# Side-chain swaps in an antibody against YncA

The starting design is an antibody Fv set against the L-amino acid N-acyltransferase YncA from Halobacillus. All structures and affinity outcomes here are computed, not measured.

Target: MKIRKAKPEDVPAIAKVHVDAWLETYRGIVPDPYLNRLSYKKRERLWEENIKKYNISVIETEEDGVFGFATWDGGSSGGEYDSELSSLYILKKYHRQGAGRLLLSSTFRELKERGHRNLVVKVLSENPARYFYEKMGAEKVEEVSISVEGKRIMETIYSWKIDGREY

Starting Fv: VH: EVQLVESGGGLVQPGGSLRLSCAASGLTLSNYNMSWVRQAPGKGLEWVSVFHRDSLIGNADSVKGRFTISRDNSKNTLYLQMNSLRAEDTAVYYCARGSSSSGLDVWGQGTTVTVSS VL: DIQMTQSPSSLSASVGDRVTITCRASQSIGDMLNWYQQKPGKAPKLLIYAASSLQSGVPSRFSGSGSGTDFTLTISSLQPEDFAIYYCQELDYLQYDSTFGPGTKVDIK

This is the structural model for those sequences.
Amino acid sequence: MKIRKAKPEDVPAIAKVHVDAWLETYRGIVPDPYLNRLSYKKRERLWEENIKKYNISVIETEEDGVFGFATWDGGSSGGEYDSELSSLYILKKYHRQGAGRLLLSSTFRELKERGHRNLVVKVLSENPARYFYEKMGAEKVEEVSISVEGKRIMETIYSWKIDGREY
Amino acid sequence: EVQLVESGGGLVQPGGSLRLSCAASGLTLSNYNMSWVRQAPGKGLEWVSVFHRDSLIGNADSVKGRFTISRDNSKNTLYLQMNSLRAEDTAVYYCARGSSSSGLDVWGQGTTVTVSS
Amino acid sequence: DIQMTQSPSSLSASVGDRVTITCRASQSIGDMLNWYQQKPGKAPKLLIYAASSLQSGVPSRFSGSGSGTDFTLTISSLQPEDFAIYYCQELDYLQYDSTFGPGTKVDIK
């Protein structure tokens, strides 16, 4: 498996991973009416807008192509945190093979090279991926609630300090 | 008290640029989906752009490639950079907060943009 | 893309009348529909969210109903201050786009 910077040609693959990862992860957490409205085409349009504006890494194999991606934003850093991990998605078929660690470690390297001091991530509290962030050394900052299709859903906010440590 | 205050509107020629600001008080912008909504004279409401709390953005097709939403967390301020302005961009521009319940529950007073030669 | 329509485009009614405004989405949006009131020269005001939930501080004469594609805003007893334009909007907290309906103007005779 190989990590590289995303290219505009990756938009369809990133969109597919985004939708498929949501459907694989969020059944029972996010209301079914929302999940049923997810659209590959709408996600392609989202990523067309965002592909050049944000820092995006993809992870791929020769056999299956792009199966995961990570995005981060440090352009509006200020306040308490100076960068945010806005996406980290890996198809379930590739879970527990170190792909998440590779993507996140690559992100930390880029943040350190650019002089960022910290990274925050927001994750639905019922998403098992939160334990991956804890295993990678994230510290819990806050829990907040949001409403989706009338359901109150909890969200946990984690942070890392970018201080030379290997994560 | 929660407030949103837009500024930066004015008269501009076609092809020109303008940057709108939305200063927030009583709320932390990064905790909410923040939108720009516009209304041309005598017309209805049109959603323009969102800065989502996950830091991704969305733009309406009518403004894609011309408008850029951004957020400065240290100033608790949302921006809309409008380039290549056209007469049809003439409108009152509102900044609005998406509540945790999904409605736009806080609105600014609006700032007027007039694109005219 | 979701298209939103509203009916009627305008109406006139007397104080005390029951007023019904409809909104239709081109595809199912579940209950992710909001209603706004806008008075001349003012910013819009959220009335109803999630199809039927009354926003805090909104008078109880306003109510919303519907799901899927067909939605209704009802004013049970029209008051003089209800002269306004009413907009529906599809929007979910997790979405990156939104569409407003074209509006319904309510004039008081």
């Amino acid at each position: 498996m190989k990590i590289r910077k995303a290219k505009p040609e990756d938009v369809p693959a990133i969109a597919k991973v985004h939708v498929d990862a949501w459907l694989e992860t969020y059944r029972g957490i996010v209301p079914d009416p929302y999940l049923n409205r997810l659209s590959y085409k709408k996600r392609e349009r989202l990523w067309e807008e965002n592909i050049k504006k944000y820092n995006i890494s993809v992870i791929e194999t020769e056999e299956d192509g792009v199966f995961g991606f990570a995005t981060w934003d440090g352009g509006s850093s200020g306040g308490e945190y100076d960068s945010e991990l806005s996406s980290l998605y890996i198809l379930k078929k590739y879970h527990r093979q170190g792909a998440g660690r590779l993507l996140l470690s690559s992100t930390f390297r880029e943040l350190k090279e650019r002089g960022h001091r910290n990274l925050v991530v927001k994750v639905l509290s019922e998403n098992p991926a939160r334990y991956f962030y804890e295993k990678m050394g994230a510290e819990k900052v806050e829990e907040v609630s949001i409403s989706v299709e009338g359901k109150r859903i909890m969200e946990t906010i984690y942070s890392w300090k970018i201080d030379g440590r290997e994560y | 008290e929660v407030q949103l205050v837009e500024s930066g509107g004015g008269l501009v020629q076609p092809g020109g640029s303008l940057r709108l600001s939305c200063a927030a008080s009583g709320l932390t912008l990064s905790n909410y989906n923040m939108s720009w909504v516009r209304q041309a004279p005598g017309k209805g409401l049109e959603w323009v752009s969102v800065f989502h709390r996950d830091s991704l953005i969305g733009n309406a097709d009518s403004v894609k490639g011309r408008f850029t939403i951004s957020r400065d967390n240290s100033k608790n301020t949302l921006y809309l950079q409008m380039n290549s302005l056209r007469a049809e961009d003439t409108a009152v521009y509102y900044c609005a907060r998406g509540s945790s319940s999904s409605g736009l529950d806080v609105w600014g007073q609006g700032t007027t943009v007039t694109v005219s030669s | 893309d979701i298209q939103m329509t509203q009916s009627p485009s305008s109406l006139s009614a007397s104080v005390g009348d029951r007023v019904t405004i409809t909104c239709r989405a081109s595809q199912s949006i579940g209950d992710m529909l909001n209603w706004y009131q806008q008075k001349p020269g003012k910013a819009p005001k959220l009335l109803i969210y999630a199809a039927s939930s009354l926003q805090s501080g909104v008078p109880s004469r306003f109510s919303g109903s519907g799901s899927g594609t067909d939605f209704t805003l009802t004013i049970s007893s029209l008051q003089p201050e209800d002269f306004a334009i009413y907009y529906c909007q599809e929007l979910d907290y997790l979405q990156y786009d939104s569409t407003f309906g074209p509006g319904t103007k309510v004039d008081i005779k």

Numbering runs sequentially along each chain. Heavy-chain CDR-H2 lies along the target helix carrying Trp47 and Asn50, while light-chain CDR-L3 meets target Trp22, Tyr34 and several basic residues. Each candidate is compared with the template, the best design so far.

## 1. Heavy-chain S55G and light-chain Q95N

Heavy-chain Ser55 touches target Asp73 and hydrogen-bonds to Glu84 and Tyr54; light-chain Gln95 grazes target Tyr34 and Arg37. The pair is expected to reduce affinity.

Gly55 keeps only the backbone bond to Tyr54, Asn95 reaches Arg37's backbone and Lys42, and the pose shifts. Losing the Glu84 bond may matter, but neither swap is isolated.

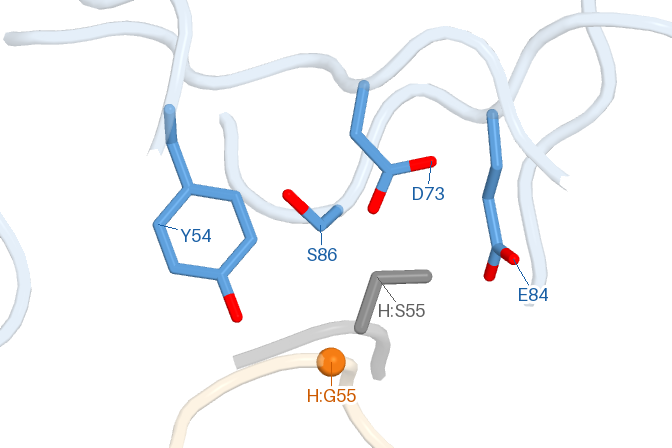
Heavy-chain S55G near target Tyr54, Asp73 and Glu84, with the old side chain gray, the new orange and target residues blue. Dashes in these pictures mark polar contacts in a single prediction; the text follows the consensus of the predictions, so the two can differ.

## 2. Light-chain Y96R

Tyr96, in CDR-L3, rests against target Arg43 and Leu46. Arginine here is expected to reduce affinity.

It still reaches Leu46 but puts a positive charge beside Arg43, probably trading useful ring contact for repulsion.

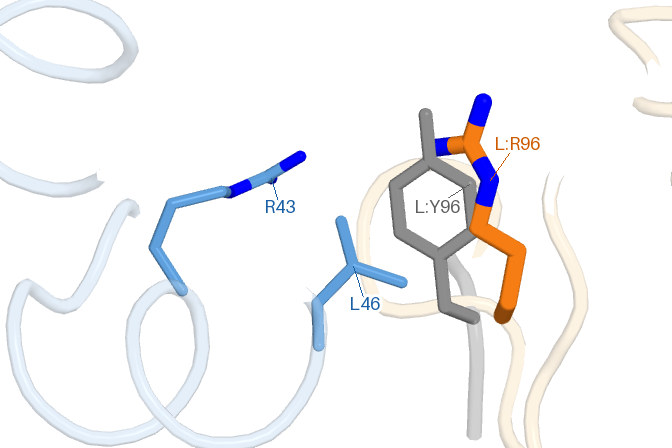
Light-chain Y96R beside target Arg43 and Leu46.

## 3. Heavy-chain S101N and light-chain Y96G

Heavy-chain Ser101, in CDR-H3, skims target Ser147, while light-chain Tyr96 covers Arg43 and Leu46. Expected affinity falls.

Asn101 meets target Ser147, Val148 and Glu149, but Gly96 holds no lasting contact, and heavy-chain Ser100 loses its backbone bond to Ser147. Either loss could contribute.

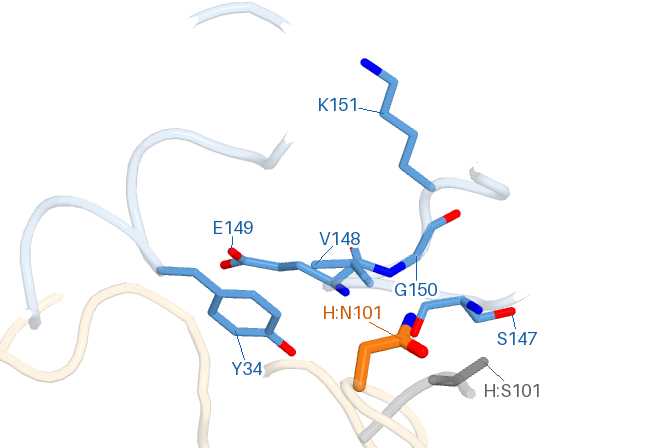
Heavy-chain S101N near target Ser147, Val148 and Glu149, with the old binder overlaid on the new pose.

## 4. Light-chain I29Y and Y96I

Ile29, in CDR-L1, brushes target Arg37 and Glu149; Tyr96 contacts Arg43 and Leu46. These swaps are expected to reduce affinity sharply.

Tyr29 leans on Arg37, while Ile96 retains only Leu46. Losing the Arg43 contact may hurt, though the contacts don't explain so large a drop.

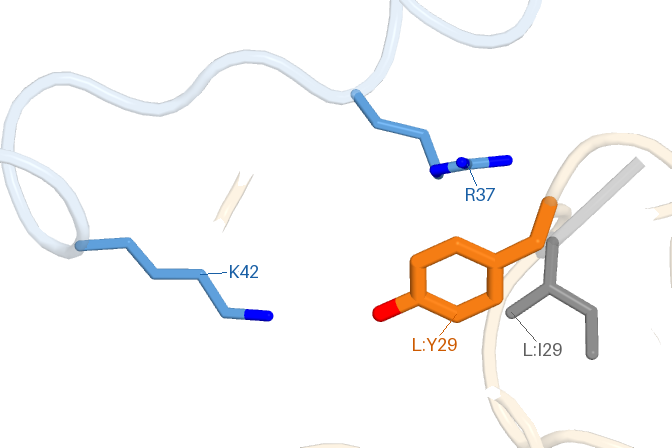
Light-chain I29Y near target Arg37 and Lys42.

## 5. Light-chain Q95L

Gln95 makes only glancing contact with target Tyr34 and Arg37. With leucine, the candidate is expected to have reduced affinity.

Leu95 lies against Arg37 and Lys42. Its neighbour, light-chain Leu94, trades a backbone bond to target Tyr34 for one to Arg43, and heavy-chain Ser100 loses its bond to Ser147. The rearrangement may cost more than the added contact returns.

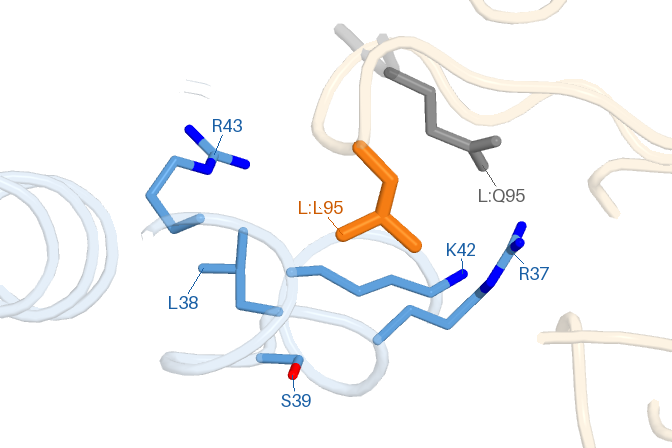
Light-chain Q95L near target Arg37, Lys42 and Arg43, with the old binder overlaid on the new pose.

## 6. Heavy-chain I57F

Ile57, in CDR-H2, touches target Lys53 and bonds through its backbone to Asn50. This swap is expected to enhance affinity and enters the template.

Phe57 keeps that bond and spreads across Glu49, Asn50 and Lys53 as the pose shifts. A flat ring probably covers this helix face better than a branched side chain.

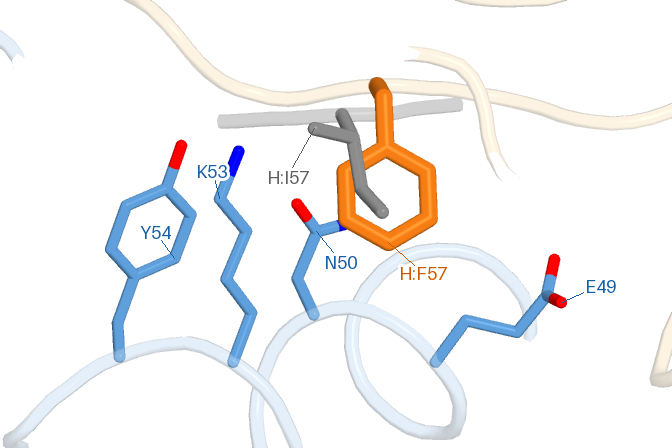
Heavy-chain I57F beside target Glu49, Asn50 and Lys53.

## 7. Heavy-chain S30W

In this template, CDR-H1 Ser30 only just reaches target Lys122. Tryptophan is expected to leave affinity about unchanged and is not kept.

Trp30 contacts target Tyr81, Glu84, Val120, Lys122 and Ile157, hydrogen-bonding to Glu84 and Lys122. Meanwhile light-chain Tyr96 loses target Arg43, which may offset the gain.

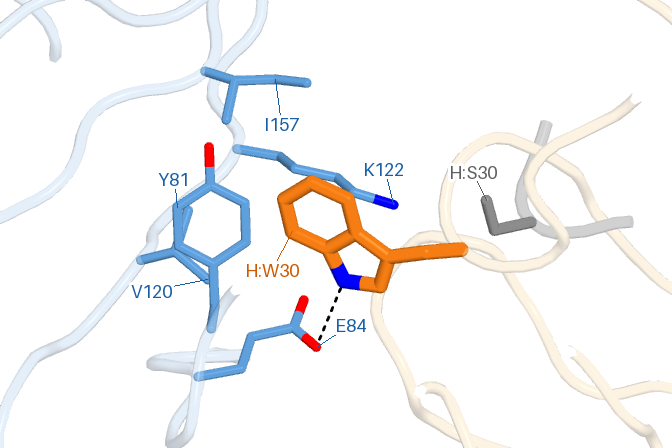
Heavy-chain S30W among target Tyr81, Glu84, Val120, Lys122 and Ile157.

## 8. Heavy-chain F57W

Phe57 spans target Glu49, Asn50 and Lys53. Enlarging its ring is expected to reduce affinity.

Trp57 touches Glu49 and adds a hydrogen bond to Asn50, but gives up Lys53, and heavy-chain Asn59 loses Glu49. The indole seems too bulky to sit as phenylalanine does.

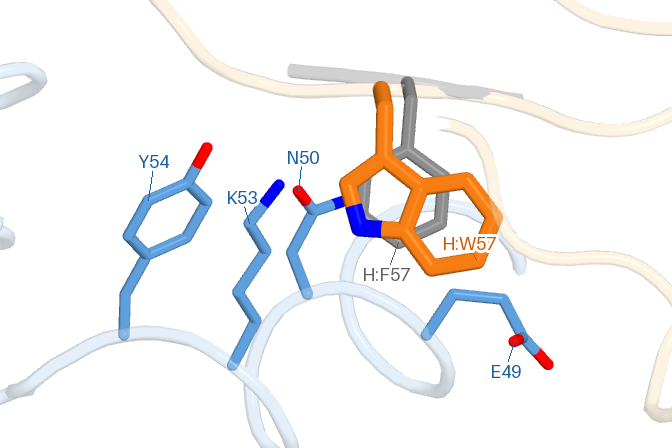
Heavy-chain F57W beside target Glu49, Asn50 and Lys53.

## 9. Light-chain Q95E and Y96L

Gln95 now grazes target Arg37, Leu38 and Lys42, and Tyr96 touches Arg43 and Leu46. A reduction in affinity is expected.

Glu95 forms a salt bridge with Arg43 and bonds to target Ser39's backbone, while Leu96 keeps only Leu46. An acid suits this basic patch in principle, but may not repay the lost ring.

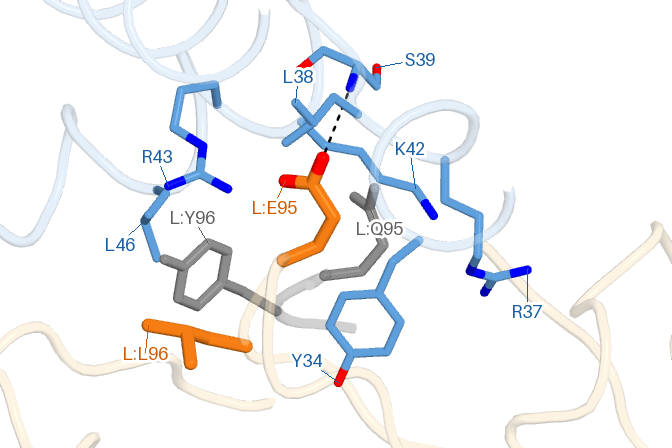
Light-chain Q95E and Y96L near target Ser39, Lys42, Arg43 and Leu46.

## 10. Light-chain L94F

Leu94, in CDR-L3, sits against target Trp22 and Tyr34. Phenylalanine is expected to enhance affinity, so this candidate becomes the template.

Phe94 keeps both contacts and adds Val30 and Val148, likely filling this hydrophobic pocket more completely. Elsewhere, heavy-chain Phe57 gains target Tyr54.

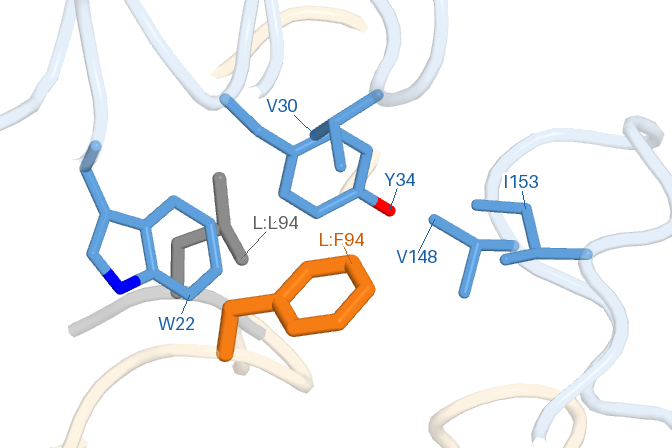
Light-chain L94F among target Trp22, Val30, Tyr34 and Val148.

## 11. Heavy-chain L56R

Leu56, in CDR-H2, nestles among target Leu46, Trp47, Asn50 and Tyr54. The swap is expected to reduce affinity.

Arg56 reaches target His18 and hydrogen-bonds to Ser86 and Ser87, but loses Leu46 and Tyr54. Those bonds probably cannot pay for placing a charge in a largely nonpolar site.

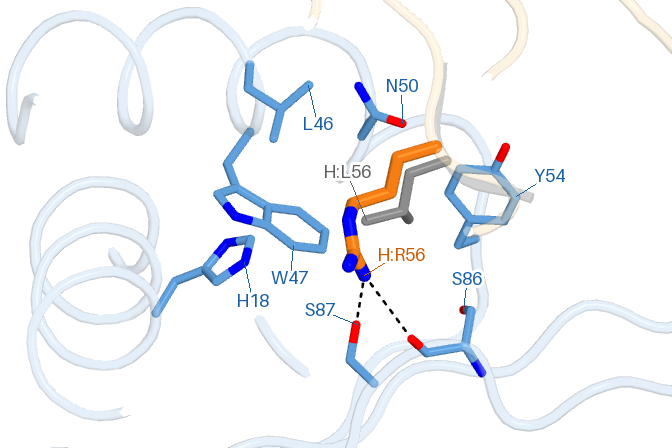
Heavy-chain L56R near target His18, Trp47, Asn50, Ser86 and Ser87.

## 12. Heavy-chain S30W and S55H

Ser30 bonds through its backbone to target Lys122; Ser55 bonds to Tyr54 and Glu84. Together the swaps are expected to enhance affinity, and both are carried forward.

Trp30 covers target Val120, Lys122 and Ile157. His55 lies against Tyr54, Asp73 and Glu84, hydrogen-bonding to both acids. S30W alone was neutral on an earlier template, which points to histidine or the combination, but S55H is never tested alone.

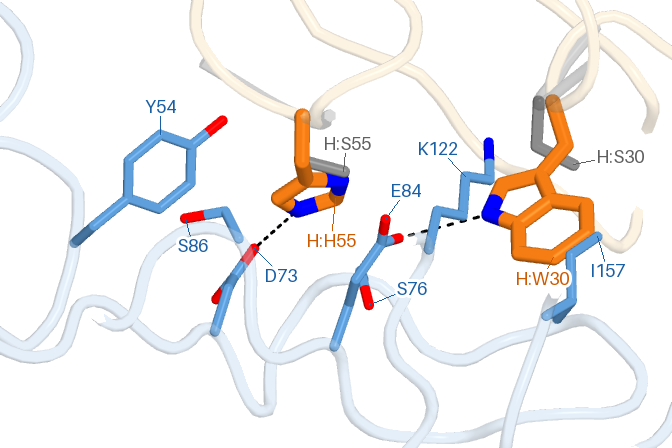
Heavy-chain S55H and S30W near target Tyr54, Asp73, Glu84, Lys122 and Ile157.

## 13. Heavy-chain S102K and light-chain E90S

Heavy-chain Ser102 has no persistent target contact, whereas light-chain Glu90 forms a salt bridge with target Arg37. This pair is expected to reduce affinity greatly.

Neither new residue holds onto the target, and heavy-chain Leu56, Phe57 and Ser100 lose some contact. The broken salt bridge is a plausible cause, though Lys102 could also disturb CDR-H3.

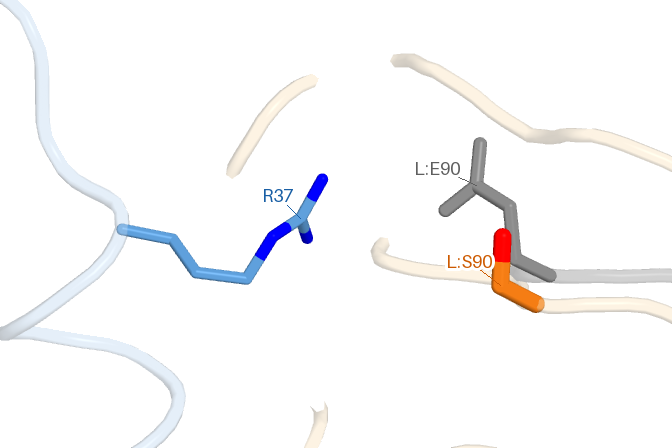
Light-chain E90S beside target Arg37.

## 14. Heavy-chain F57Q

Phe57 now covers target Glu49, Asn50, Lys53 and Tyr54. Expected affinity drops steeply with glutamine.

Gln57 hydrogen-bonds to Lys53 and Tyr54 but covers only Lys53. As with tryptophan, extra hydrogen bonds appear to be a poor exchange for a well-fitted ring.

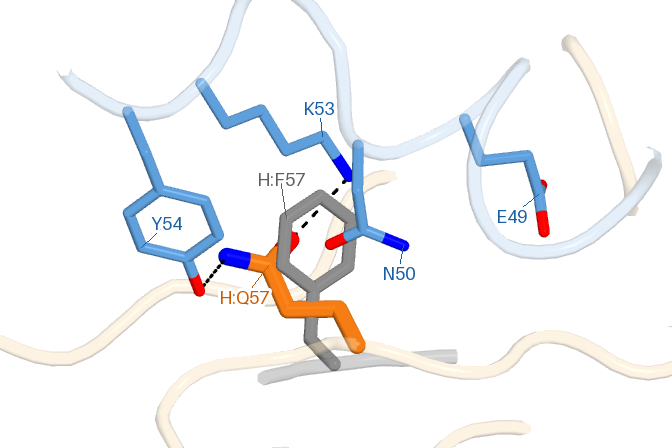
Heavy-chain F57Q beside target Glu49, Asn50, Lys53 and Tyr54.

## The resulting design

Candidate 12 is best overall, carrying heavy-chain S30W, S55H and I57F plus light-chain L94F. Its interface is modelled confidently, and its expected affinity is far above the starting design's.

Final Fv: VH: EVQLVESGGGLVQPGGSLRLSCAASGLTLWNYNMSWVRQAPGKGLEWVSVFHRDHLFGNADSVKGRFTISRDNSKNTLYLQMNSLRAEDTAVYYCARGSSSSGLDVWGQGTTVTVSS VL: DIQMTQSPSSLSASVGDRVTITCRASQSIGDMLNWYQQKPGKAPKLLIYAASSLQSGVPSRFSGSGSGTDFTLTISSLQPEDFAIYYCQELDYFQYDSTFGPGTKVDIK

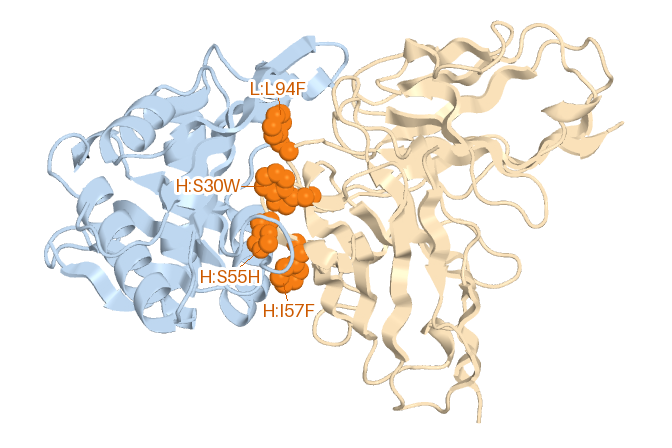
The final complex, with the target pale blue, the binder pale orange and changed side chains as orange spheres.

## What this target wants

The predictions favor phenylalanine at heavy-chain 57, across the target's Glu49–Lys53 helix face, and at light-chain 94, in the Trp22/Tyr34 pocket. They also favor nonpolar leucine at heavy-chain 56, and heavy-chain His55 by the target's acidic Asp73 and Glu84, paired with heavy-chain Trp30 over Val120 and Ile157.

Along the target's basic patch, they favor retaining light-chain Gln95 and Tyr96, and probably Glu90 opposite Arg37, although Glu90 is only changed in a pair. They disfavor arginine at heavy-chain 56 or light-chain 96, and either a bulkier ring or a polar side chain at heavy-chain 57. Extra hydrogen bonds that sacrifice a snug nonpolar fit tend to lower predicted affinity.